# A nanobody against a Streptomyces DUF7739 protein

A proline lies within a helix of the target, a DUF7739 domain-containing protein from Streptomyces, offering its nonpolar ring to a nanobody (VHH). Neighbouring helical, strand and loop residues complete the site.

Target sequence: MGWTISHGTPTGAPTTRSYNWIGTVAENLANALTSRDWALLRPVFNRGSGDPFDISPDGARTTAALLRQAAESGLMTPETAKDARLLADAADRAATVGHLWQWS

Starting nanobody: QVQLVESGGGLVQVGGSLRLSCVVSGSVSNILWMGWYRQAPGKRREMVADISVTNLTIYAGSVKGRFTISRDNAKKTSYLQMNNVKPEDTGVYYCRLEAGGEYWGQGTQVTVSS

This is the structural model for those sequences.
């Protein structure tokens, strides 16, 4: 069970990630970010349901910035820092083309 | 001590528009998220839209391109603009905020009729 993450087109190169993979990244983000910054990301990464959702292009840009901040902190494991950068890249692609960043 | 007052609910025809408002009163600061959730009879309450203090917005896939959430931080108010409404949008809409804790309004009924 997991998320399919894309930016709204069939050719947008969707990525599938398990709930466990997302959960591990979320745990590292929570440890790497201030309480306030984590609270701003928590509804994306720790939702408690698998219901599909979309993030606006501006929201995707903001999310990418926080992901990179966490990845650069030195407080994430090397693997989860790389994972956070992959997600940040995907969010930035959605923002750049002006598409919704979709999790389904 | 903290009160969320929803307004703007009611009856709307399929394809029509409706604007919901939620005004927060009482002693609350640092409102990180303001959102709208809905519940149809026999279903779980679901997120419709959420907006952060930094204008990060999240929408349920089911309202894609039809609903817009916004907030006015000075007025402690969130708005949900509902356009091109469909029968499946019928339900009780609840205002929610996160500000060091979770707060909910009492809900406002939205009914979409043909």
């Amino acid at each position: 069970m997991g998320w399919t993450i894309s930016h709204g087109t069939p050719t947008g190169a969707p990525t599938t990630r398990s709930y466990n993979w997302i959960g591990t990244v979320a745990e590292n983000l929570a440890n790497a970010l201030t309480s306030r910054d984590w609270a701003l990301l928590r509804p994306v990464f720790n939702r408690g349901s698998g219901d599909p959702f979309d993030i606006s292009p501006d929201g995707a840009r903001t999310t990418a910035a926080l992901l990179r901040q966490a990845a650069e902190s030195g407080l994430m494991t090397p693997e989860t820092a790389k994972d956070a950068r992959l997600l940040a890249d995907a969010a930035d692609r959605a923002a750049t083309v002006g598409h919704l960043w979709q999790w389904s | 001590q903290v009160q969320l007052v929803e307004s703007g609910g009611g009856l709307v025809q399929v394809g029509g528009s409706l604007r919901l408002s939620c005004v927060v009163s009482g002693s609350v600061s640092n409102i990180l998220w303001m959102g709208w959730y809905r519940q149809a009879p026999g279903k779980r309450r679901e997120m419709v839209a959420d907006i952060s203090v930094t204008n990060l917005t999240i929408y349920a896939g089911s309202v894609k391109g039809r609903f817009t959430i916004s907030r006015d931080n000075a007025k402690k108010t969130s708005y949900l603009q509902m356009n091109n409404v469909k029968p499946e949008d019928t339900g009780v809409y609840y205002c929610r905020l996160e500000a060091g804790g979770e707060y909910w309004g009492q809900g406002t009924q939205v009914t979409v009729s043909s």

All structures here are computed, and each change in binding reflects a model's assessment of the interface rather than a measurement. Numbering runs sequentially along each chain, not by an antibody scheme. Each variant is built on the current lead, the best design so far, and compared with it.

## The CDR2 backbone and CDR3

Q: Does the nanobody bind better or worse with T57→Q in CDR2?

A: Better, by prediction, and this becomes the current lead. Both residues pair backbone to backbone with target S56. Glutamine gives up threonine's additional hydrogen bond but packs against S56, so its longer side chain may lie better along this loop.

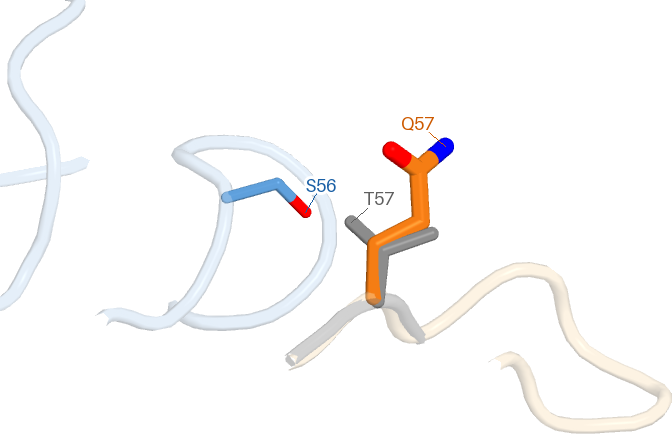
T57→Q beside target S56, with the old side chain gray, the new one orange and target residues blue. Only one of the repeated predictions is pictured each time, with dashes for its possible hydrogen bonds; some don't hold up in repeat predictions, and the text doesn't count them.

Q: Would E98→W in CDR3 improve the binder?

A: Probably, says the model, and it is carried forward. Glutamate's salt bridge with target R42 gives way to a tryptophan that only grazes A39 and R42, while binder Q57 gains another hydrogen bond to target S56. The salt bridge seems dispensable, though such light contact hardly explains the gain.

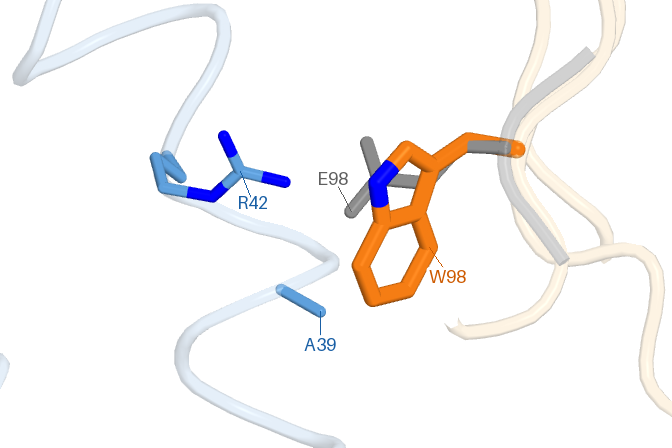
E98→W with target A39 and R42.

Q: Would T54→S and Y59→F, both in CDR2, hurt the grip?

A: No, predicted binding holds steady, and the current lead stays. Serine brushes target T62 as threonine does, and phenylalanine keeps tyrosine's backbone hydrogen bond with target D54. Neither the lost methyl nor the lost hydroxyl appears to do much here.

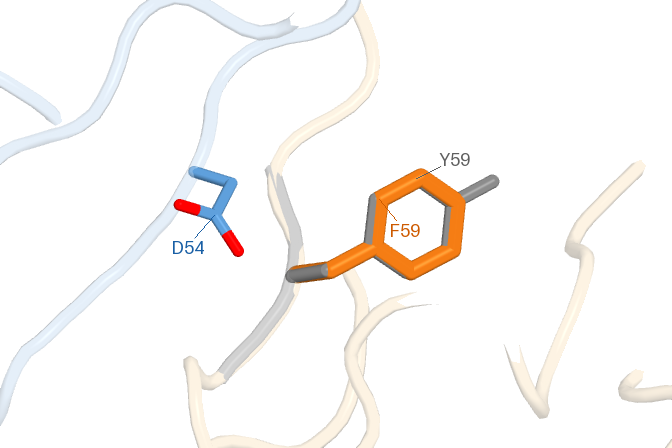
Y59→F with target D54.

## CDR1 and CDR2 along the helix and strand

Q: Is L32→M in CDR1 better or worse for binding?

A: Worse, in the model. Leucine packs against target R36 and L40, and methionine keeps both while adding A39. The contacts do not explain the drop, although a flexible, unbranched chain may cost more to hold in place.

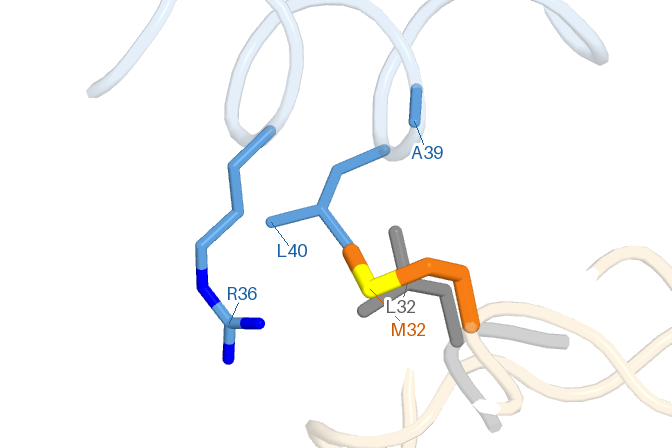
L32→M with target R36, A39 and L40.

Q: Would I58→R in CDR2 make a better binder?

A: Probably not; it looks far worse. Isoleucine rests against target P43 and F53, whereas with arginine the model cannot place the nanobody reliably. A long, charged side chain is a likely mismatch for those nonpolar rings.

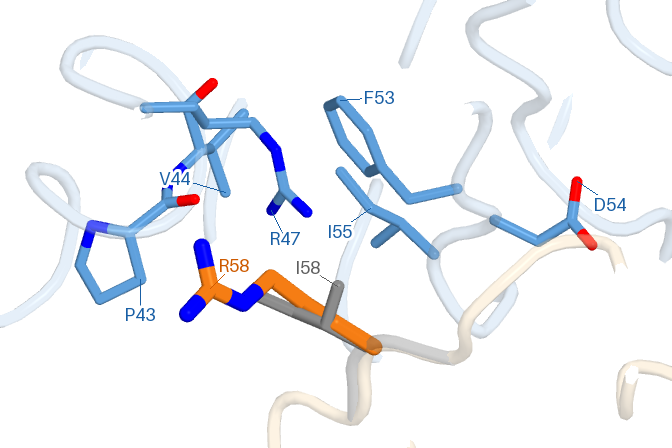
I58→R, overlaid on the earlier design's pose, with target P43, F53 and their neighbours.

Q: Would S52→L with T54→V in CDR2 weaken the hold?

A: Yes, a large loss is predicted. Leucine presses on target L40, which serine only skims, and valine loses threonine's faint contact with T62. Binder N55 and L56 pick up target D58, and N55 bonds to S56, but binder Q57 stops packing on S56. The loop may be displaced, though neither substitution can be blamed alone.

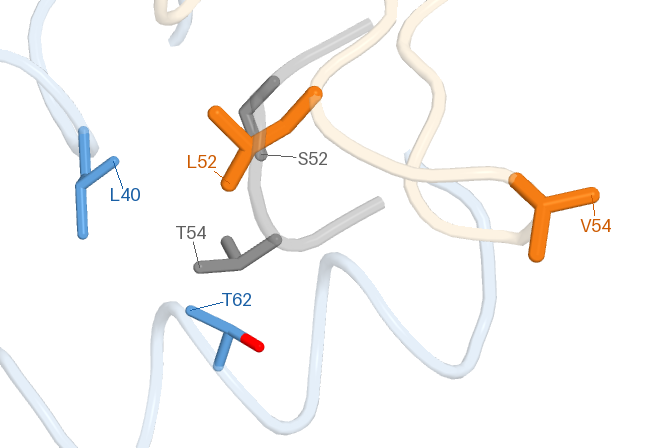
S52→L and T54→V with target L40 and T62.

Q: Does I58→F bind better or worse than the current lead?

A: Far worse, by prediction. Isoleucine's fit against target P43 and F53 is replaced by an uncertain binding pose. Since both phenylalanine and arginine do this, nonpolar character seems insufficient, and size or shape probably matters too.

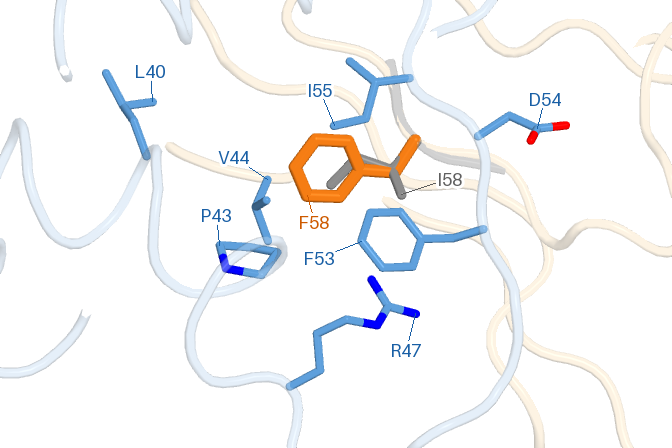
I58→F with target P43, V44, F53 and I55 among the surrounding residues.

Q: Would S52→R improve the binder?

A: Probably not; the computed result is far worse. Serine lies lightly against target L40, while the arginine variant finds no dependable pose. Bulk and charge may both be hard to accommodate beside that leucine.

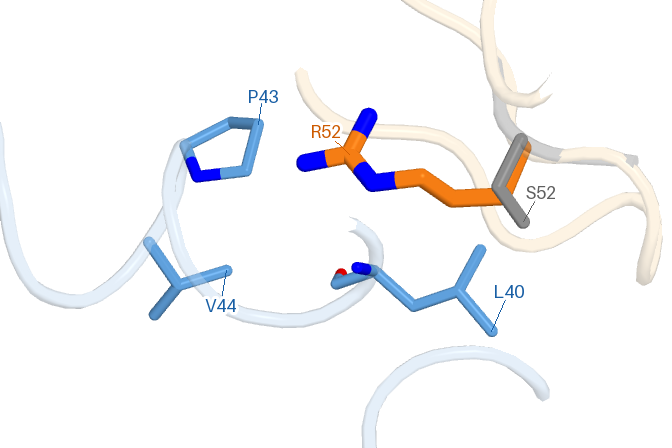
S52→R, overlaid on the earlier design's pose, with target L40, P43 and V44.

Q: Would W33→Y in CDR1, together with Q57→E, hurt the grip?

A: Yes, binding is expected to weaken. Tyrosine still packs on target L40 and P43, but hydrogen-bonds to the backbone of L40 instead of A39. Glutamate keeps the backbone pairing and packing with target S56 but loses glutamine's extra bond. The smaller ring, the new charge or both could be responsible.

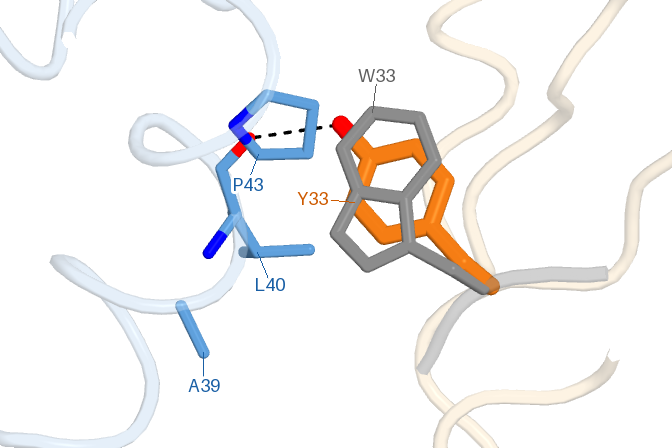
W33→Y with target A39, L40 and P43.

Q: Is binding better or worse with S52→V?

A: Far worse, the model predicts. Valine packs on target L40 more than serine does, and binder L56 reaches target I55. However, binder W33 loses L40 and binder Q57 loses its packing on S56. Taken with leucine and arginine, this suggests that added bulk at 52 crowds out more useful contacts.

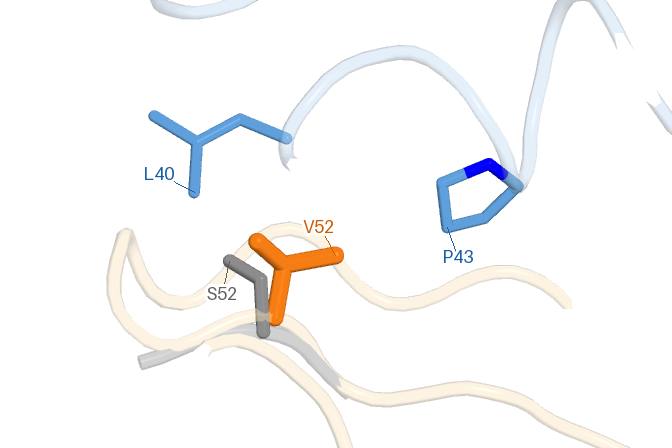
S52→V with target L40 and P43.

## CDR2 around target residues 54 to 62

Q: Would L56→F make the binder better?

A: Probably, yes: predicted binding improves, making this the current lead. Leucine packs only on target G59, while phenylalanine also reaches V44, I55 and T62. Glycine has no side chain, which plausibly leaves room for a ring to settle among these neighbours. Binder L32 also shifts from target R36 to A39.

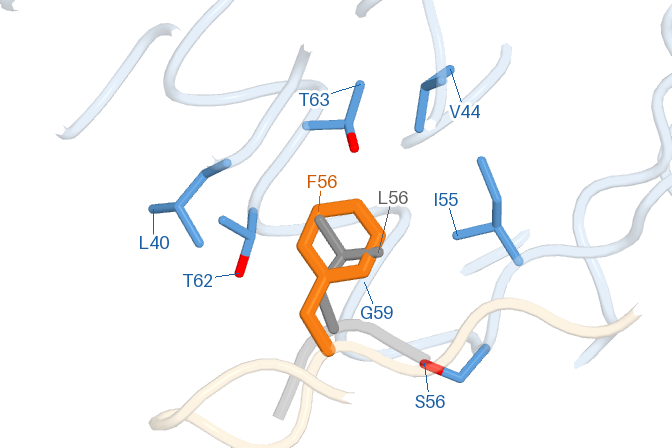
L56→F with target V44, I55, G59, T62 and nearby residues.

Q: Would S52→A with T54→D loosen the hold?

A: No, it is predicted to tighten, and both are carried forward. Alanine skims target L40 as serine does. Threonine has no stable contact in the current lead, and aspartate just grazes target D58. Binder N55 now hydrogen-bonds to target S56 and D58 and packs on D58, while binder R44 loses its salt bridge with target D51.

The loop may sit better, but neither substitution can claim the credit. Similar N55 contacts appear with S52→L and T54→V, so they do not guarantee a gain.

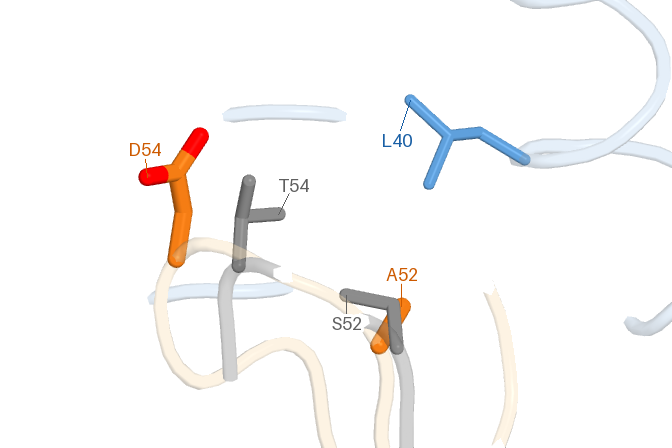
S52→A and T54→D with target L40.

Q: Does V53→I in CDR2 bind better or worse?

A: Neither; the prediction is about the same, so valine stays. It lightly touches target R36 and L40, and isoleucine touches only R36. At such a marginal contact, an extra carbon seems to matter little.

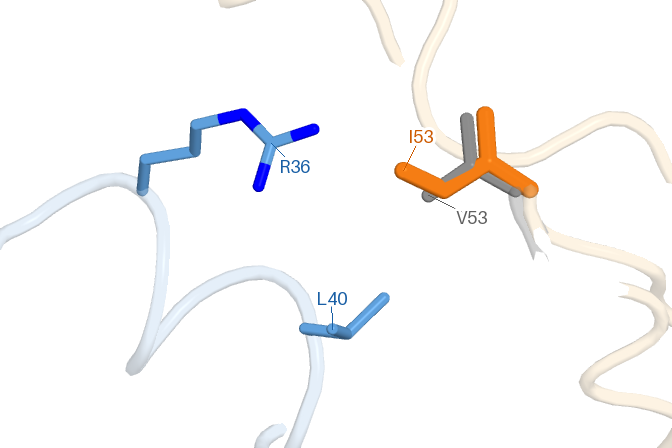
V53→I with target R36 and L40.

Q: Would Y59→F on its own improve the binder?

A: Probably not; it looks unchanged, and tyrosine is kept. The hydrogen bond with target D54 joins the two backbones, so it survives removal of the hydroxyl, which appears to contribute little.

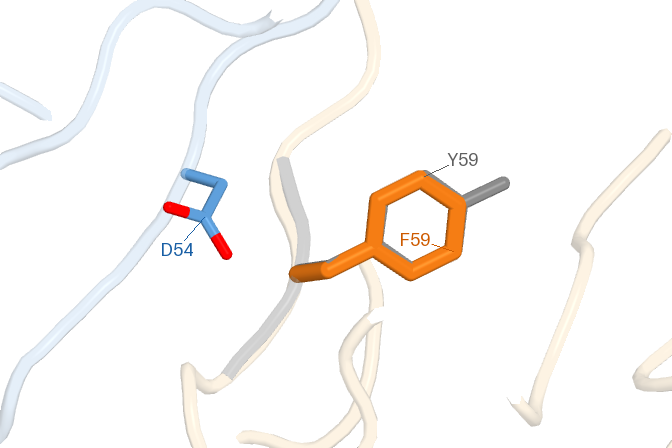
Y59→F with target D54.

## CDR1 against target residues 36 to 43

Q: Would L32→P hurt the grip?

A: Yes, modelled binding falls sharply. Leucine packs on target A39 and L40, while proline makes no lasting contact. Binder N55 also loses its bond to target S56 and its packing on D58, although binder R44 regains D51. Proline's short reach and constrained backbone may unsettle the wider interface.

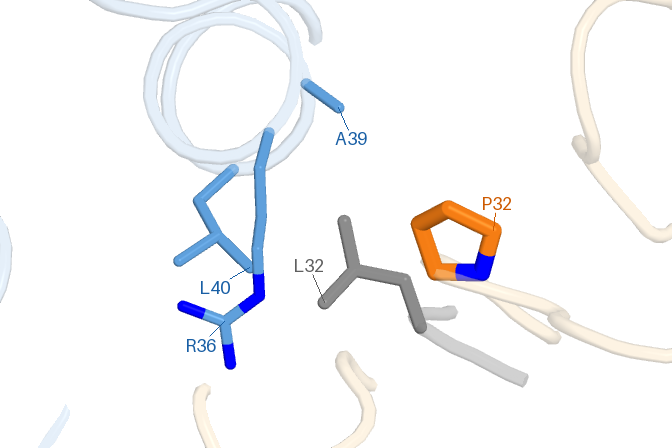
L32→P with target R36, A39 and L40.

Q: Is W33→A better or worse for binding?

A: Far worse, by prediction. Tryptophan covers target L40 and P43 and hydrogen-bonds to the backbone of A39. Alanine's methyl group replaces none of this, suggesting that the large ring is a main anchor.

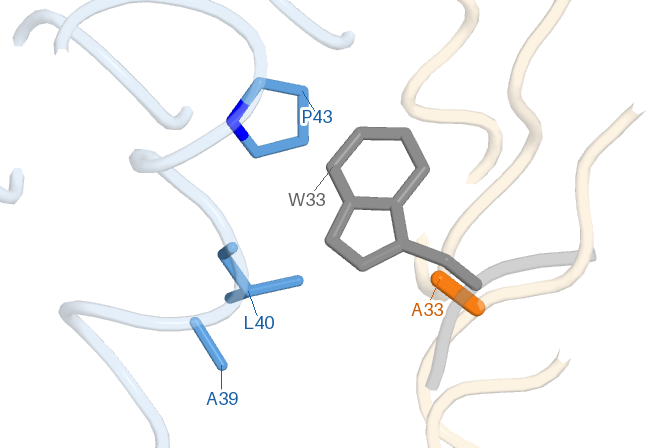
W33→A with target A39, L40 and P43.

Q: Would L32→D make a better binder?

A: Probably not; the model rates it worse. Aspartate forms a salt bridge with target R36 but gives up leucine's packing on A39 and L40. The charge pair apparently does not repay the lost nonpolar contact.

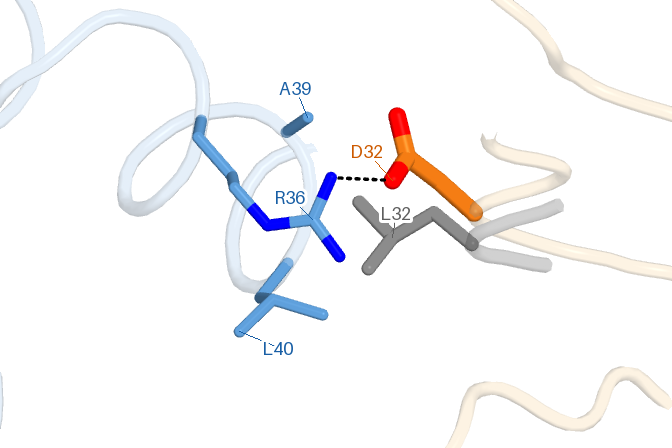
L32→D with target R36, A39 and L40.

Q: Would L32→E weaken the hold?

A: Yes, a drop is predicted. Glutamate keeps target A39 but loses L40 and forms no salt bridge with R36. Binder R44 pairs with target D51 again without rescuing the variant. A carboxylate seems a poor replacement for leucine on this patch.

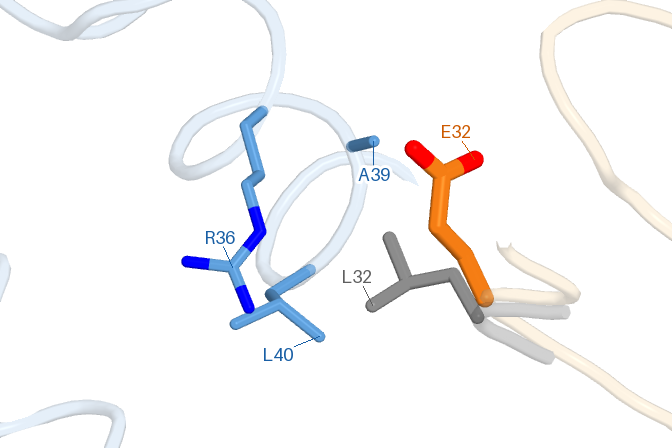
L32→E with target R36, A39 and L40.

Q: Does L32→I bind better or worse than the current lead?

A: Neither; computed binding is about the same, and leucine stays. Isoleucine preserves the packing on target A39 and L40. Given the other substitutions here, a branched nonpolar side chain of this size appears to fit best.

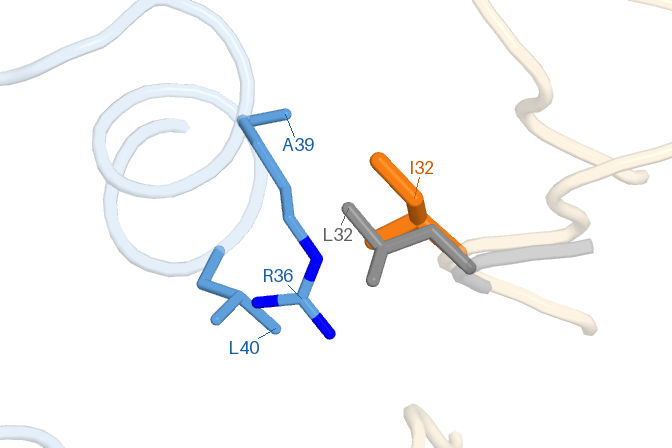
L32→I with target R36, A39 and L40.

## What this target wants

The best design carries S52→A, T54→D, L56→F, T57→Q and E98→W. It is predicted to bind far better than the starting nanobody, with a confidently modelled interface.

Final nanobody: QVQLVESGGGLVQVGGSLRLSCVVSGSVSNILWMGWYRQAPGKRREMVADIAVDNFQIYAGSVKGRFTISRDNAKKTSYLQMNNVKPEDTGVYYCRLWAGGEYWGQGTQVTVSS

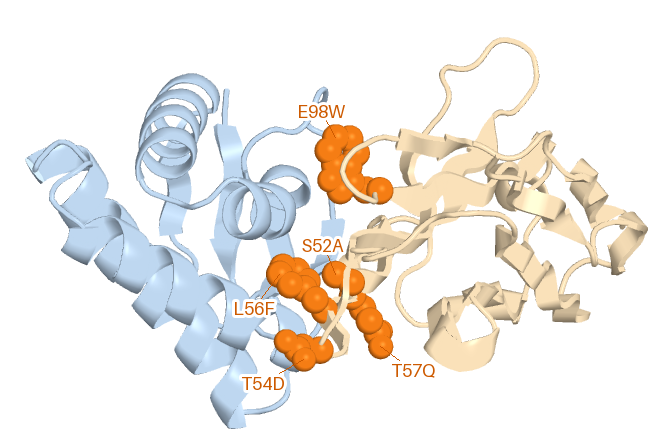
The whole final complex, with the target pale blue, the nanobody pale orange and the side chains that differ from the start as orange spheres.

The predictions favor nonpolar side chains matched to the available space. On the target's A39, L40 and P43 patch, they favor tryptophan at binder 33 and leucine or isoleucine at 32. Isoleucine at binder 58 suits target P43 and F53, and phenylalanine at binder 56 suits the surface formed by target V44, I55, G59 and T62.

Backbone hydrogen bonds join binder 57, 59 and 61 to target S56, D54 and P52, respectively. Glutamine is favored over threonine at 57, while tyrosine and phenylalanine serve equally at 59. Binder N55 adds bonds to target S56 and D58, and binder K64 packs on target L100. Binder 52 should stay small, with alanine favored in combination with aspartate at 54.

The predictions argue against valine or larger residues at binder 52, arginine or phenylalanine at 58, alanine at 33, and proline, methionine or an acid at 32. Salt bridges are no sure gain: tryptophan at binder 98 outranks the glutamate that pairs with target R42, and reaching target R36 from position 32 does not make up for lost packing.